Researcher: The target is a lumazine-binding protein of Stappia indica, possibly one domain of it: MSAQLQESYRQVAAAAEAYAIAFHQGDTDELGRLFLPDCKLQFVEDGALRCFAASDWIDLVGSRASAAEQGHAPDFRLASLELAGPDCAAVTIEMTSPPNRFRDVLHLLRIDGTWRIVAKAFHRDLAG

The starting nanobody is: EVQLVESGGGLVQAGGSLRLSCVASGITDANYLLAWYRQPPGNERDWVATIGLFTTAYADSVKGRFTVSRDNAKNTLYLQMNSLEPEDTATYYCWDLDRRIWGQGTLVTVSS

Predicted structure:
Amino acid sequence: MSAQLQESYRQVAAAAEAYAIAFHQGDTDELGRLFLPDCKLQFVEDGALRCFAASDWIDLVGSRASAAEQGHAPDFRLASLELAGPDCAAVTIEMTSPPNRFRDVLHLLRIDGTWRIVAKAFHRDLAG
Amino acid sequence: EVQLVESGGGLVQAGGSLRLSCVASGITDANYLLAWYRQPPGNERDWVATIGLFTTAYADSVKGRFTVSRDNAKNTLYLQMNSLEPEDTATYYCWDLDRRIWGQGTLVTVSS
């Protein structure tokens, strides 16, 4: 893997980890830095597509007690990371934020030298 | 076999500082998420701090006073504890989230 690809991998992994920590902390400023504001978050509920703008989802995160405020440790794993060139990546990340477990699929683009989350699709179930 | 061994605990006056260490042995893969927990006398284990490859996170009760760090060359996790209060008295444990293993613990006593 070239030095440029190794650096891109490191930067994307760092962005994904920052996302998981920001979500755990309920850190809406950091989430706003990581997501494009009009980024879409999508999932299927009862067989139907549900969609939020990232800005609305971030506001919702800020309106609730975070996992950190509830005394839970961060619990996440980077399941996969795929580079699609120097400026495009996909990451799958598993996170537990009781009572929920999430499996997020993130699409990231490098925009003006910074990796940003530009789309998220996810699956949510109850943490056993 | 992976084992975690904590050290650095002891008796300290309120307002003082201690640095705890946790040495991981038997590592064949890199540690990903490492954490400190503490168990006050007669209470449950509470999360204190977590360190990943690029990030850290802290329980609200220790933010600004405790710093978690790691030295990957030595497979060692640290907890720098400043401005200690009697409420920080506990047995401190390190936790490897990926492997689901605990250390044996190191006792910290903060006297008033």

Every structure and binding effect discussed here is computed rather than measured.

The first round is T50->S + F54->M, in the binder's CDR2. T50 rests on target P74, while F54 lies against target R10, A13, A14 and E17 and hydrogen-bonds to E17 through its backbone. Is it correct to say this variant outperforms the starting design?

Modeller: No, it is predicted to underperform badly, with no reliable binding pose. Methionine may cover the target helix less well than a flat ring, and serine offers the proline less surface, but the effects can't be separated. The starting design remains the incumbent, our best so far.

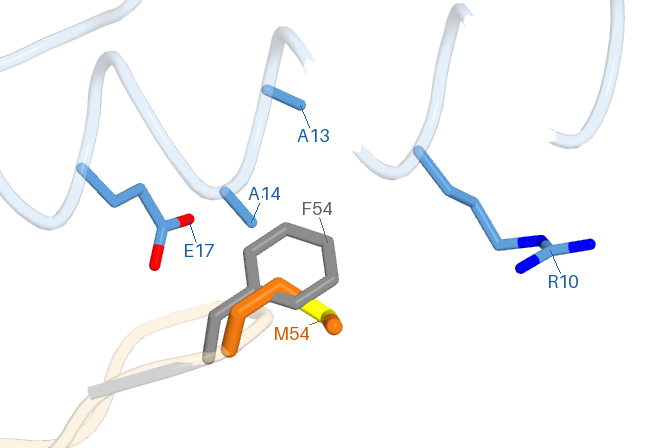
Binder F54->M is shown with target R10, A13, A14 and E17, the old side chain in gray, the new in orange and target residues in blue. Here and below, any dashes link polar atoms that lie close in one sampled model; a bond that most other predictions lack is treated as absent in the text.

Researcher: Next is D29->P + G52->A. Binder D29 has no steady target contact, and G52 only grazes target E17. Would this variant bind any differently?

Modeller: Yes, far more weakly in the prediction, and its placement is uncertain. Adding proline and removing glycine both restrict the backbone, so either loop might be distorted.

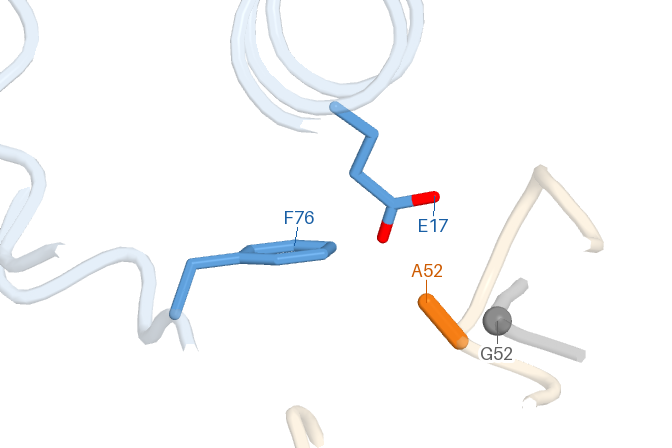
Binder G52->A is shown with target E17 and F76.

Researcher: Binder Y32, in CDR1, hydrogen-bonds to target E17 and leans on target F76. Binder T55 bonds to E17 through backbone and side chain, and nestles against it and target I21. Does Y32->D + T55->S weaken binding?

Modeller: No, predicted binding looks unaffected, and the incumbent stays. D32 has no lasting contact, while S55 keeps the hydrogen bonds but loses the packing. The tyrosine ring and threonine methyl seem dispensable.

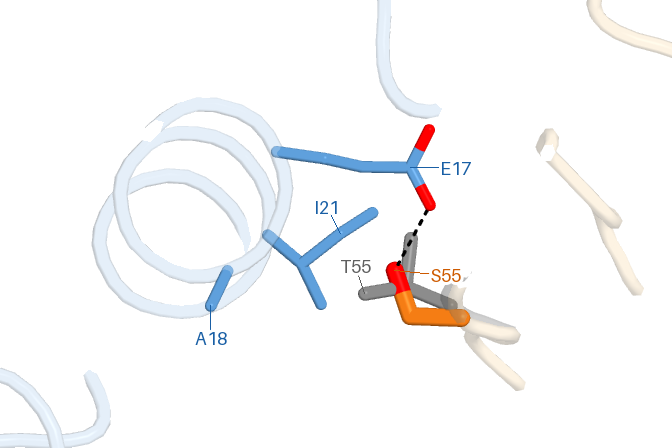
Binder T55->S appears beside target E17, A18 and I21.

Researcher: Back to binder T50, on target P74, and binder F54, on the target helix. Is binding worse or better with T50->M + F54->V?

Modeller: Much worse, as modelled, and no convincing pose emerges. Methionine could crowd the proline, or valine could be too short to span the helix surface.

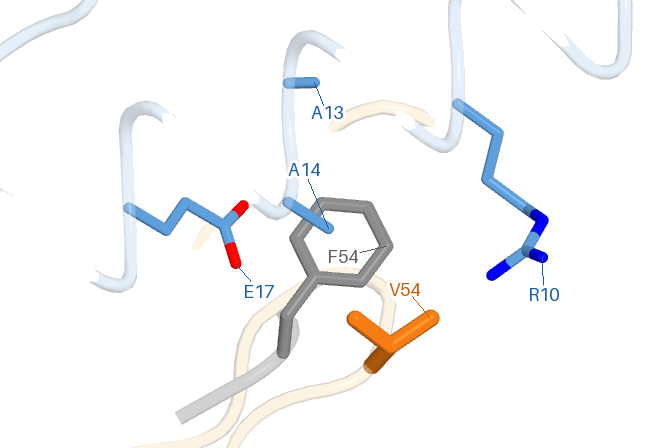
Binder F54->V appears beside target R10, A13, A14 and E17.

Researcher: Binder G52 brushes target E17, and binder A57 sits against target I21. Is G52->V + A57->L an improvement over the incumbent?

Modeller: No, it's a large predicted step backward, without a dependable pose. Both mutations add bulk, perhaps where CDR2 has little room for it.

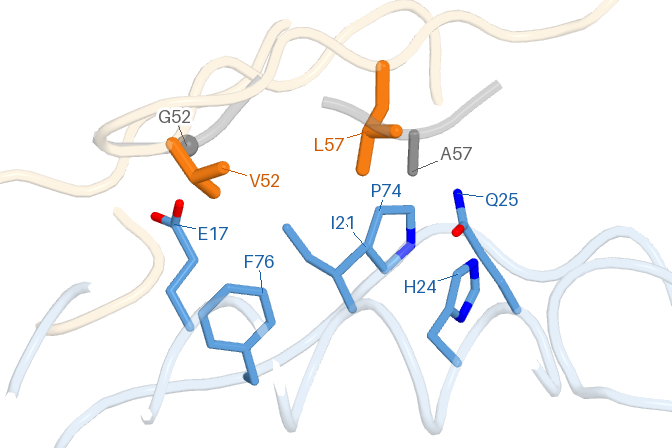
Binder G52->V + A57->L is drawn with target E17, I21, H24, Q25, P74 and F76.

Researcher: Now G52->A alone, at that glycine bordering target E17. Is it correct to say it outperforms the incumbent?

Modeller: No, it is predicted to underperform. A52 reaches target F76, but binder Y32 loses its hydrogen bond to E17, and binder T55 comes off target I21. Even a methyl group appears to displace its neighbours.

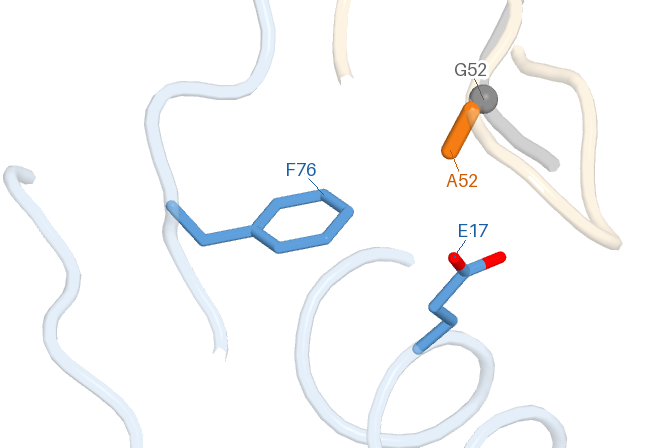
Binder G52->A is drawn with target E17 and F76.

Researcher: T50->D + A57->G changes the binder residues touching target P74 and I21, respectively. Would it bind any differently?

Modeller: Yes, it is expected to bind far more weakly, and it has no trustworthy pose. A charge against proline's nonpolar ring may be costly, as may losing the methyl against isoleucine.

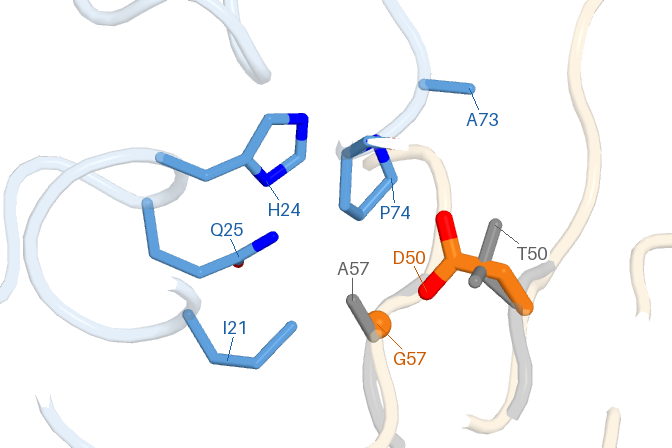
Binder T50->D + A57->G is laid onto the earlier design's pose, with target I21, H24, Q25, A73 and P74.

Researcher: Binder F54 covers the target helix, while binder R100, in CDR3, has no regular partner. Does F54->V + R100->W weaken binding?

Modeller: Yes, sharply in the prediction, and the binder finds no settled position. Valine again accompanies a large loss, which suggests the ring matters, though the tryptophan could contribute.

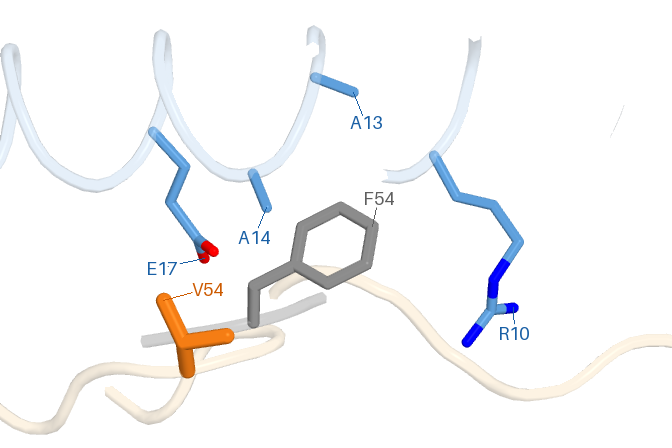
Binder F54->V is shown against target R10, A13, A14 and E17.

Researcher: Binder T55 holds target E17 through both backbone and hydroxyl, and touches target I21. Is binding worse or better with T55->P?

Modeller: Far worse, as computed, leaving the pose unresolved. Proline has no backbone NH to donate to a carboxylate and constrains the loop, so it probably disrupts the grip on E17.

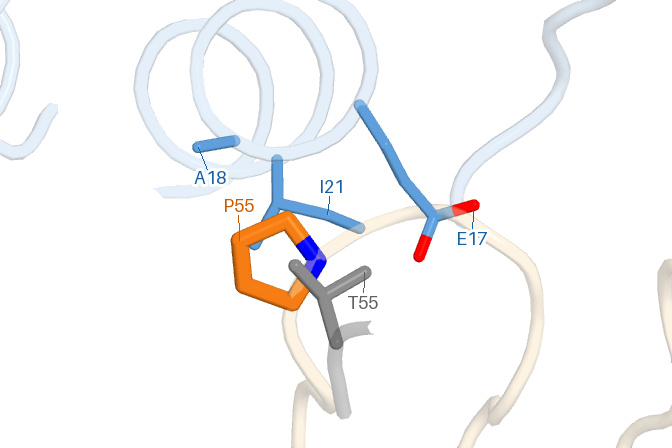
Binder T55->P is laid onto the earlier design's pose, with target E17, A18 and I21.

Researcher: Binder L33, in CDR1, rests against target F76, and binder F54 lies over target A13, A14 and their neighbours. Is L33->F + F54->I an improvement?

Modeller: No, it's a big step backward in predicted binding, with no clear docking position. Isoleucine keeps the hydrophobicity but not the flat shape, and a ring at 33 might crowd F76. Either could be responsible.

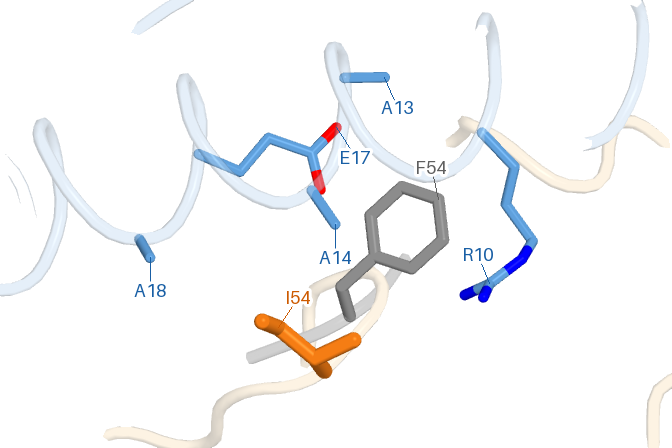
Binder F54->I appears with target R10, A13, A14, E17 and A18.

Researcher: T55->A returns to the binder threonine that bonds to target E17 and meets target I21. Is it correct to say it outperforms the incumbent?

Modeller: No, predicted performance is on par, so the incumbent stays. A55 keeps only the backbone hydrogen bond to E17. With serine and alanine tolerated and proline not, the backbone seems to be what counts here.

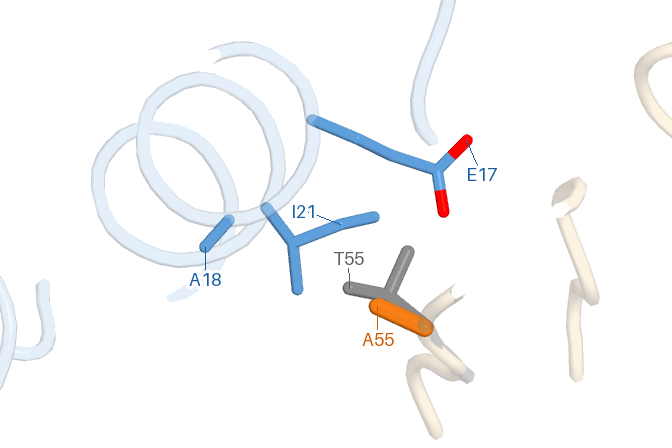
Binder T55->A is drawn with target E17, A18 and I21.

Researcher: Binder G52 skims target E17, and the backbone of binder L53 hydrogen-bonds to it. Would G52->Y + L53->K bind any differently?

Modeller: Yes, much more weakly as modelled, and no pose is credible. Since even alanine is unfavourable at 52, tyrosine is the likelier cause, but the lysine isn't tested alone.

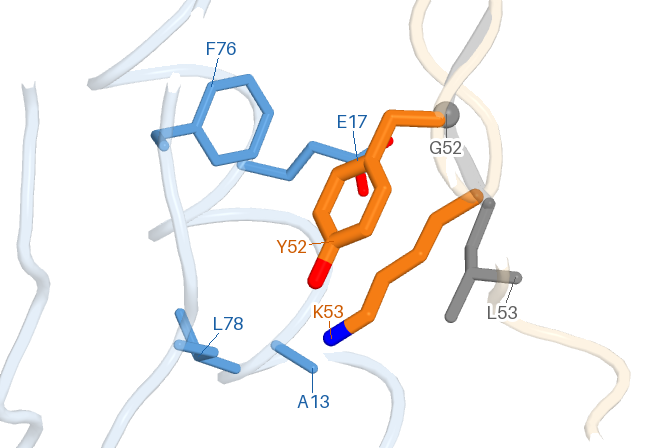
Binder G52->Y + L53->K is laid onto the earlier design's pose, with target A13, E17, F76 and L78.

Researcher: Binder Y32 contacts target E17 and F76, while binder Y58 hardly reaches target Q25. Does Y32->V + Y58->D weaken binding?

Modeller: No, computed binding looks unaffected, and the incumbent stands. V32 loses its contacts, D58 remains at the fringe of Q25, and binder T55 stops packing against target E17 and I21. Again the contacts of Y32 appear optional.

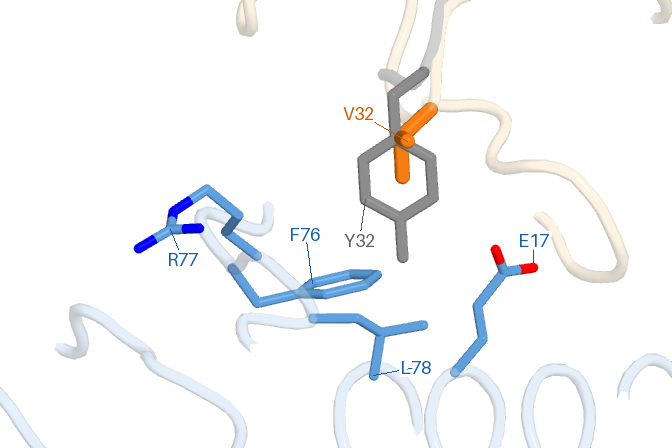
Binder Y32->V is shown with target E17, F76, R77 and L78.

Researcher: In CDR3, binder L97 lies against target D75. Is binding worse or better with L97->N?

Modeller: Far better in the prediction, and this variant becomes the incumbent. N97 hydrogen-bonds to D75, and binder R100 now forms a salt bridge with the same aspartate. Leucine offers a carboxylate no polar partner, so the gain probably comes from replacing that mismatch with an amide and a nearby positive charge.

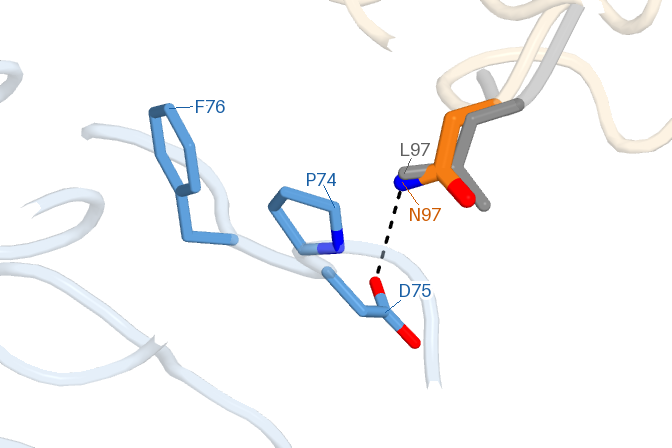
Binder L97->N is shown with target P74, D75 and F76.

Researcher: With N97 in place, binder R100 pairs with target D75, and binder L33 still touches target F76. Is L33->S + R100->K an improvement?

Modeller: No, it's a large predicted step backward. K100 preserves the salt bridge, but S33 leaves F76, and binder K63 loses its hydrogen bond to target Q25. Losing leucine's hydrophobic contact with the ring is the likelier explanation, though neither mutation is isolated.

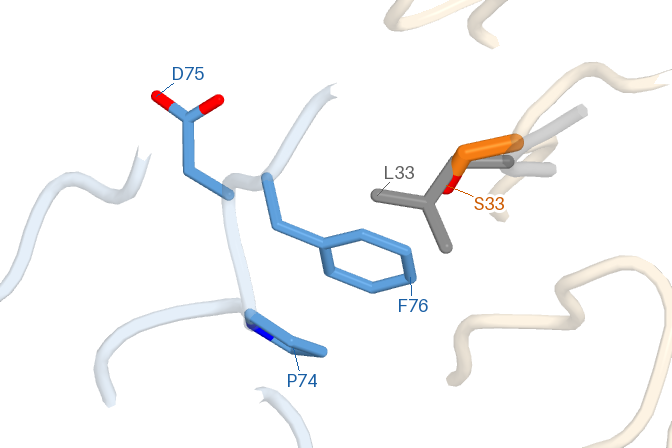
Binder L33->S appears beside target P74, D75 and F76.

Researcher: Next is T50->V alone, where the binder meets target P74. Is it correct to say it outperforms the incumbent?

Modeller: No, it is expected to underperform by a wide margin. V50 still touches P74, while the bond from binder K63 to target Q25 disappears. Those contacts don't readily explain so large a loss. Valine has a methyl where threonine has a hydroxyl, so that polar group may matter.

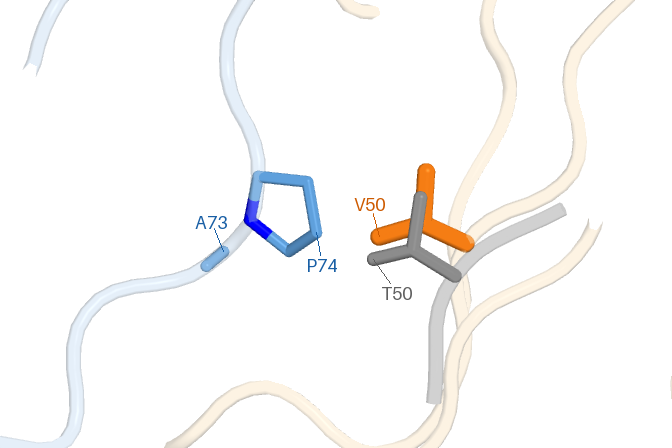
Binder T50->V appears beside target A73 and P74.

Researcher: Binder A57 sits on target I21, and binder Y58 just brushes target Q25. Would A57->M + Y58->S bind any differently?

Modeller: Yes, more weakly, as computed. M57 reaches both I21 and target P74, and S58 has no persistent contact. Meanwhile the binder's framework residue W47 comes away from target H24 and H72, and binder T55 loses its packing against target E17. The longer side chain may wedge the surfaces apart, although the serine could share the blame.

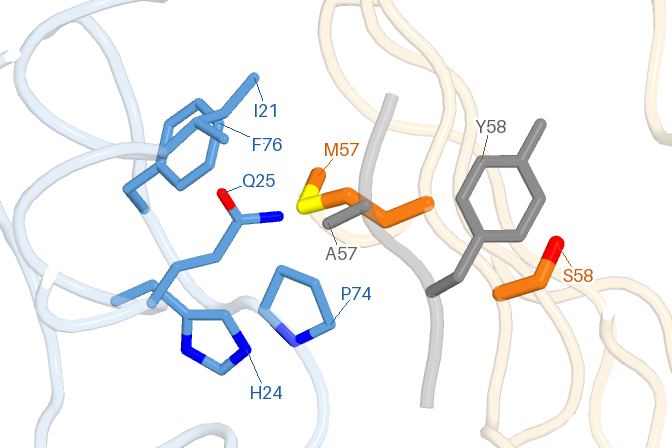
Binder A57->M + Y58->S is drawn with target I21, H24, Q25, P74 and F76.

Researcher: Binder N31, in CDR1, has no consistent contact, and binder L53 bonds to target E17 through its backbone. Does N31->T + L53->Q weaken binding?

Modeller: No, it strengthens predicted binding, and both mutations join N97 in the new incumbent. T31 still doesn't engage the target, and Q53 keeps the same backbone bond. The contacts don't explain the gain, and neither mutation can take the credit alone.

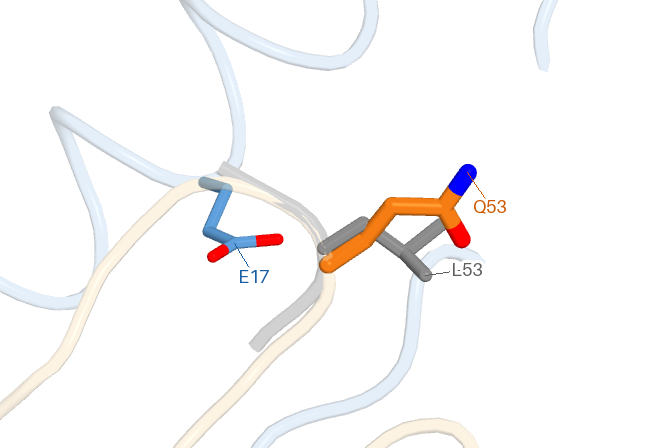
Binder L53->Q is drawn with target E17.

Researcher: Binder R100 makes the salt bridge to target D75. Is binding worse or better with R100->D?

Modeller: Worse, as modelled, so arginine stays. D100 loses touch with the target, and a new contact between binder Y37 and target A73 doesn't compensate. The reversal removes an attraction and probably adds repulsion between the two carboxylates.

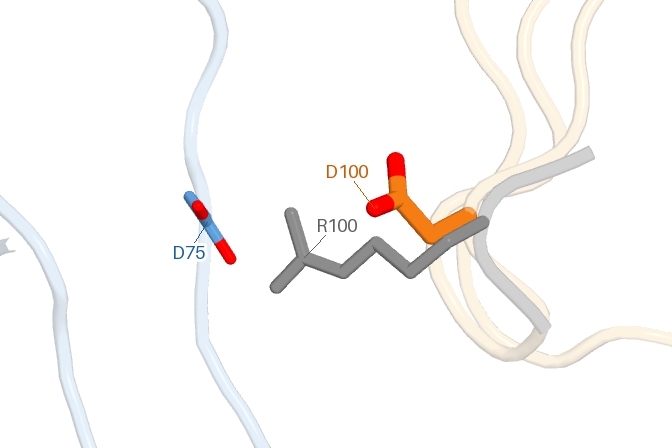
Binder R100->D is shown with target D75.

Researcher: Which design comes out best overall?

Modeller: The one carrying N31->T + L53->Q + L97->N. It is predicted to bind far better than the starting nanobody, and its interface is modelled with confidence.

Its sequence is: EVQLVESGGGLVQAGGSLRLSCVASGITDATYLLAWYRQPPGNERDWVATIGQFTTAYADSVKGRFTVSRDNAKNTLYLQMNSLEPEDTATYYCWDNDRRIWGQGTLVTVSS

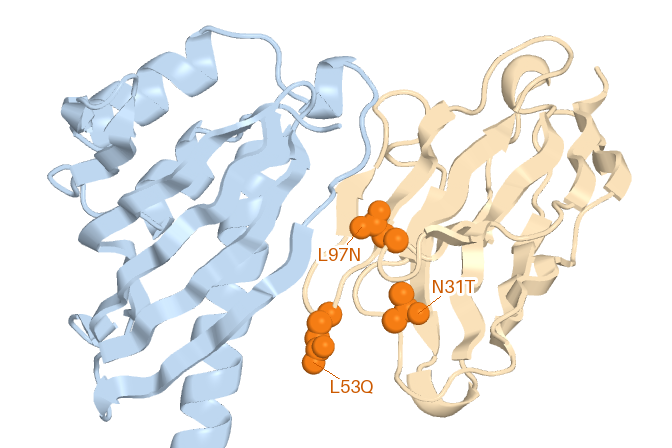
The whole final complex is shown with the target in pale blue, the binder in pale orange and the side chains that differ from the start as orange spheres.

Researcher: What does this target want from a binder?

Modeller: The predictions favor polar partners for two acidic residues, with close packing around them. Target E17 is held by the backbone of binder positions 53 to 55. The side chains at 53 and 55 have some freedom, with glutamine accepted at 53 and serine or alanine at 55, while glycine is preferred next door at 52. Target D75 favors a hydrogen-bonding asparagine at binder 97, the clearest gain from a single mutation, and a positive charge at 100.

For packing, the predictions favor binder threonine 50 against target P74. They also point to the binder's phenylalanine 54 on the target helix, leucine 33 on target F76 and a small alanine 57 on target I21, though those three are only ever changed alongside other mutations. Binder W47 covers target H24 and the loop from H72 to P74 but is never varied, whereas binder Y32 seems replaceable despite its contacts.

The changes to avoid in the binder, on these predictions, are proline at 55, any added side chain at 52, valine at 50, a return to leucine at 97 and a negative charge at 100, and probably also bulk at 57 or loss of the ring at 54.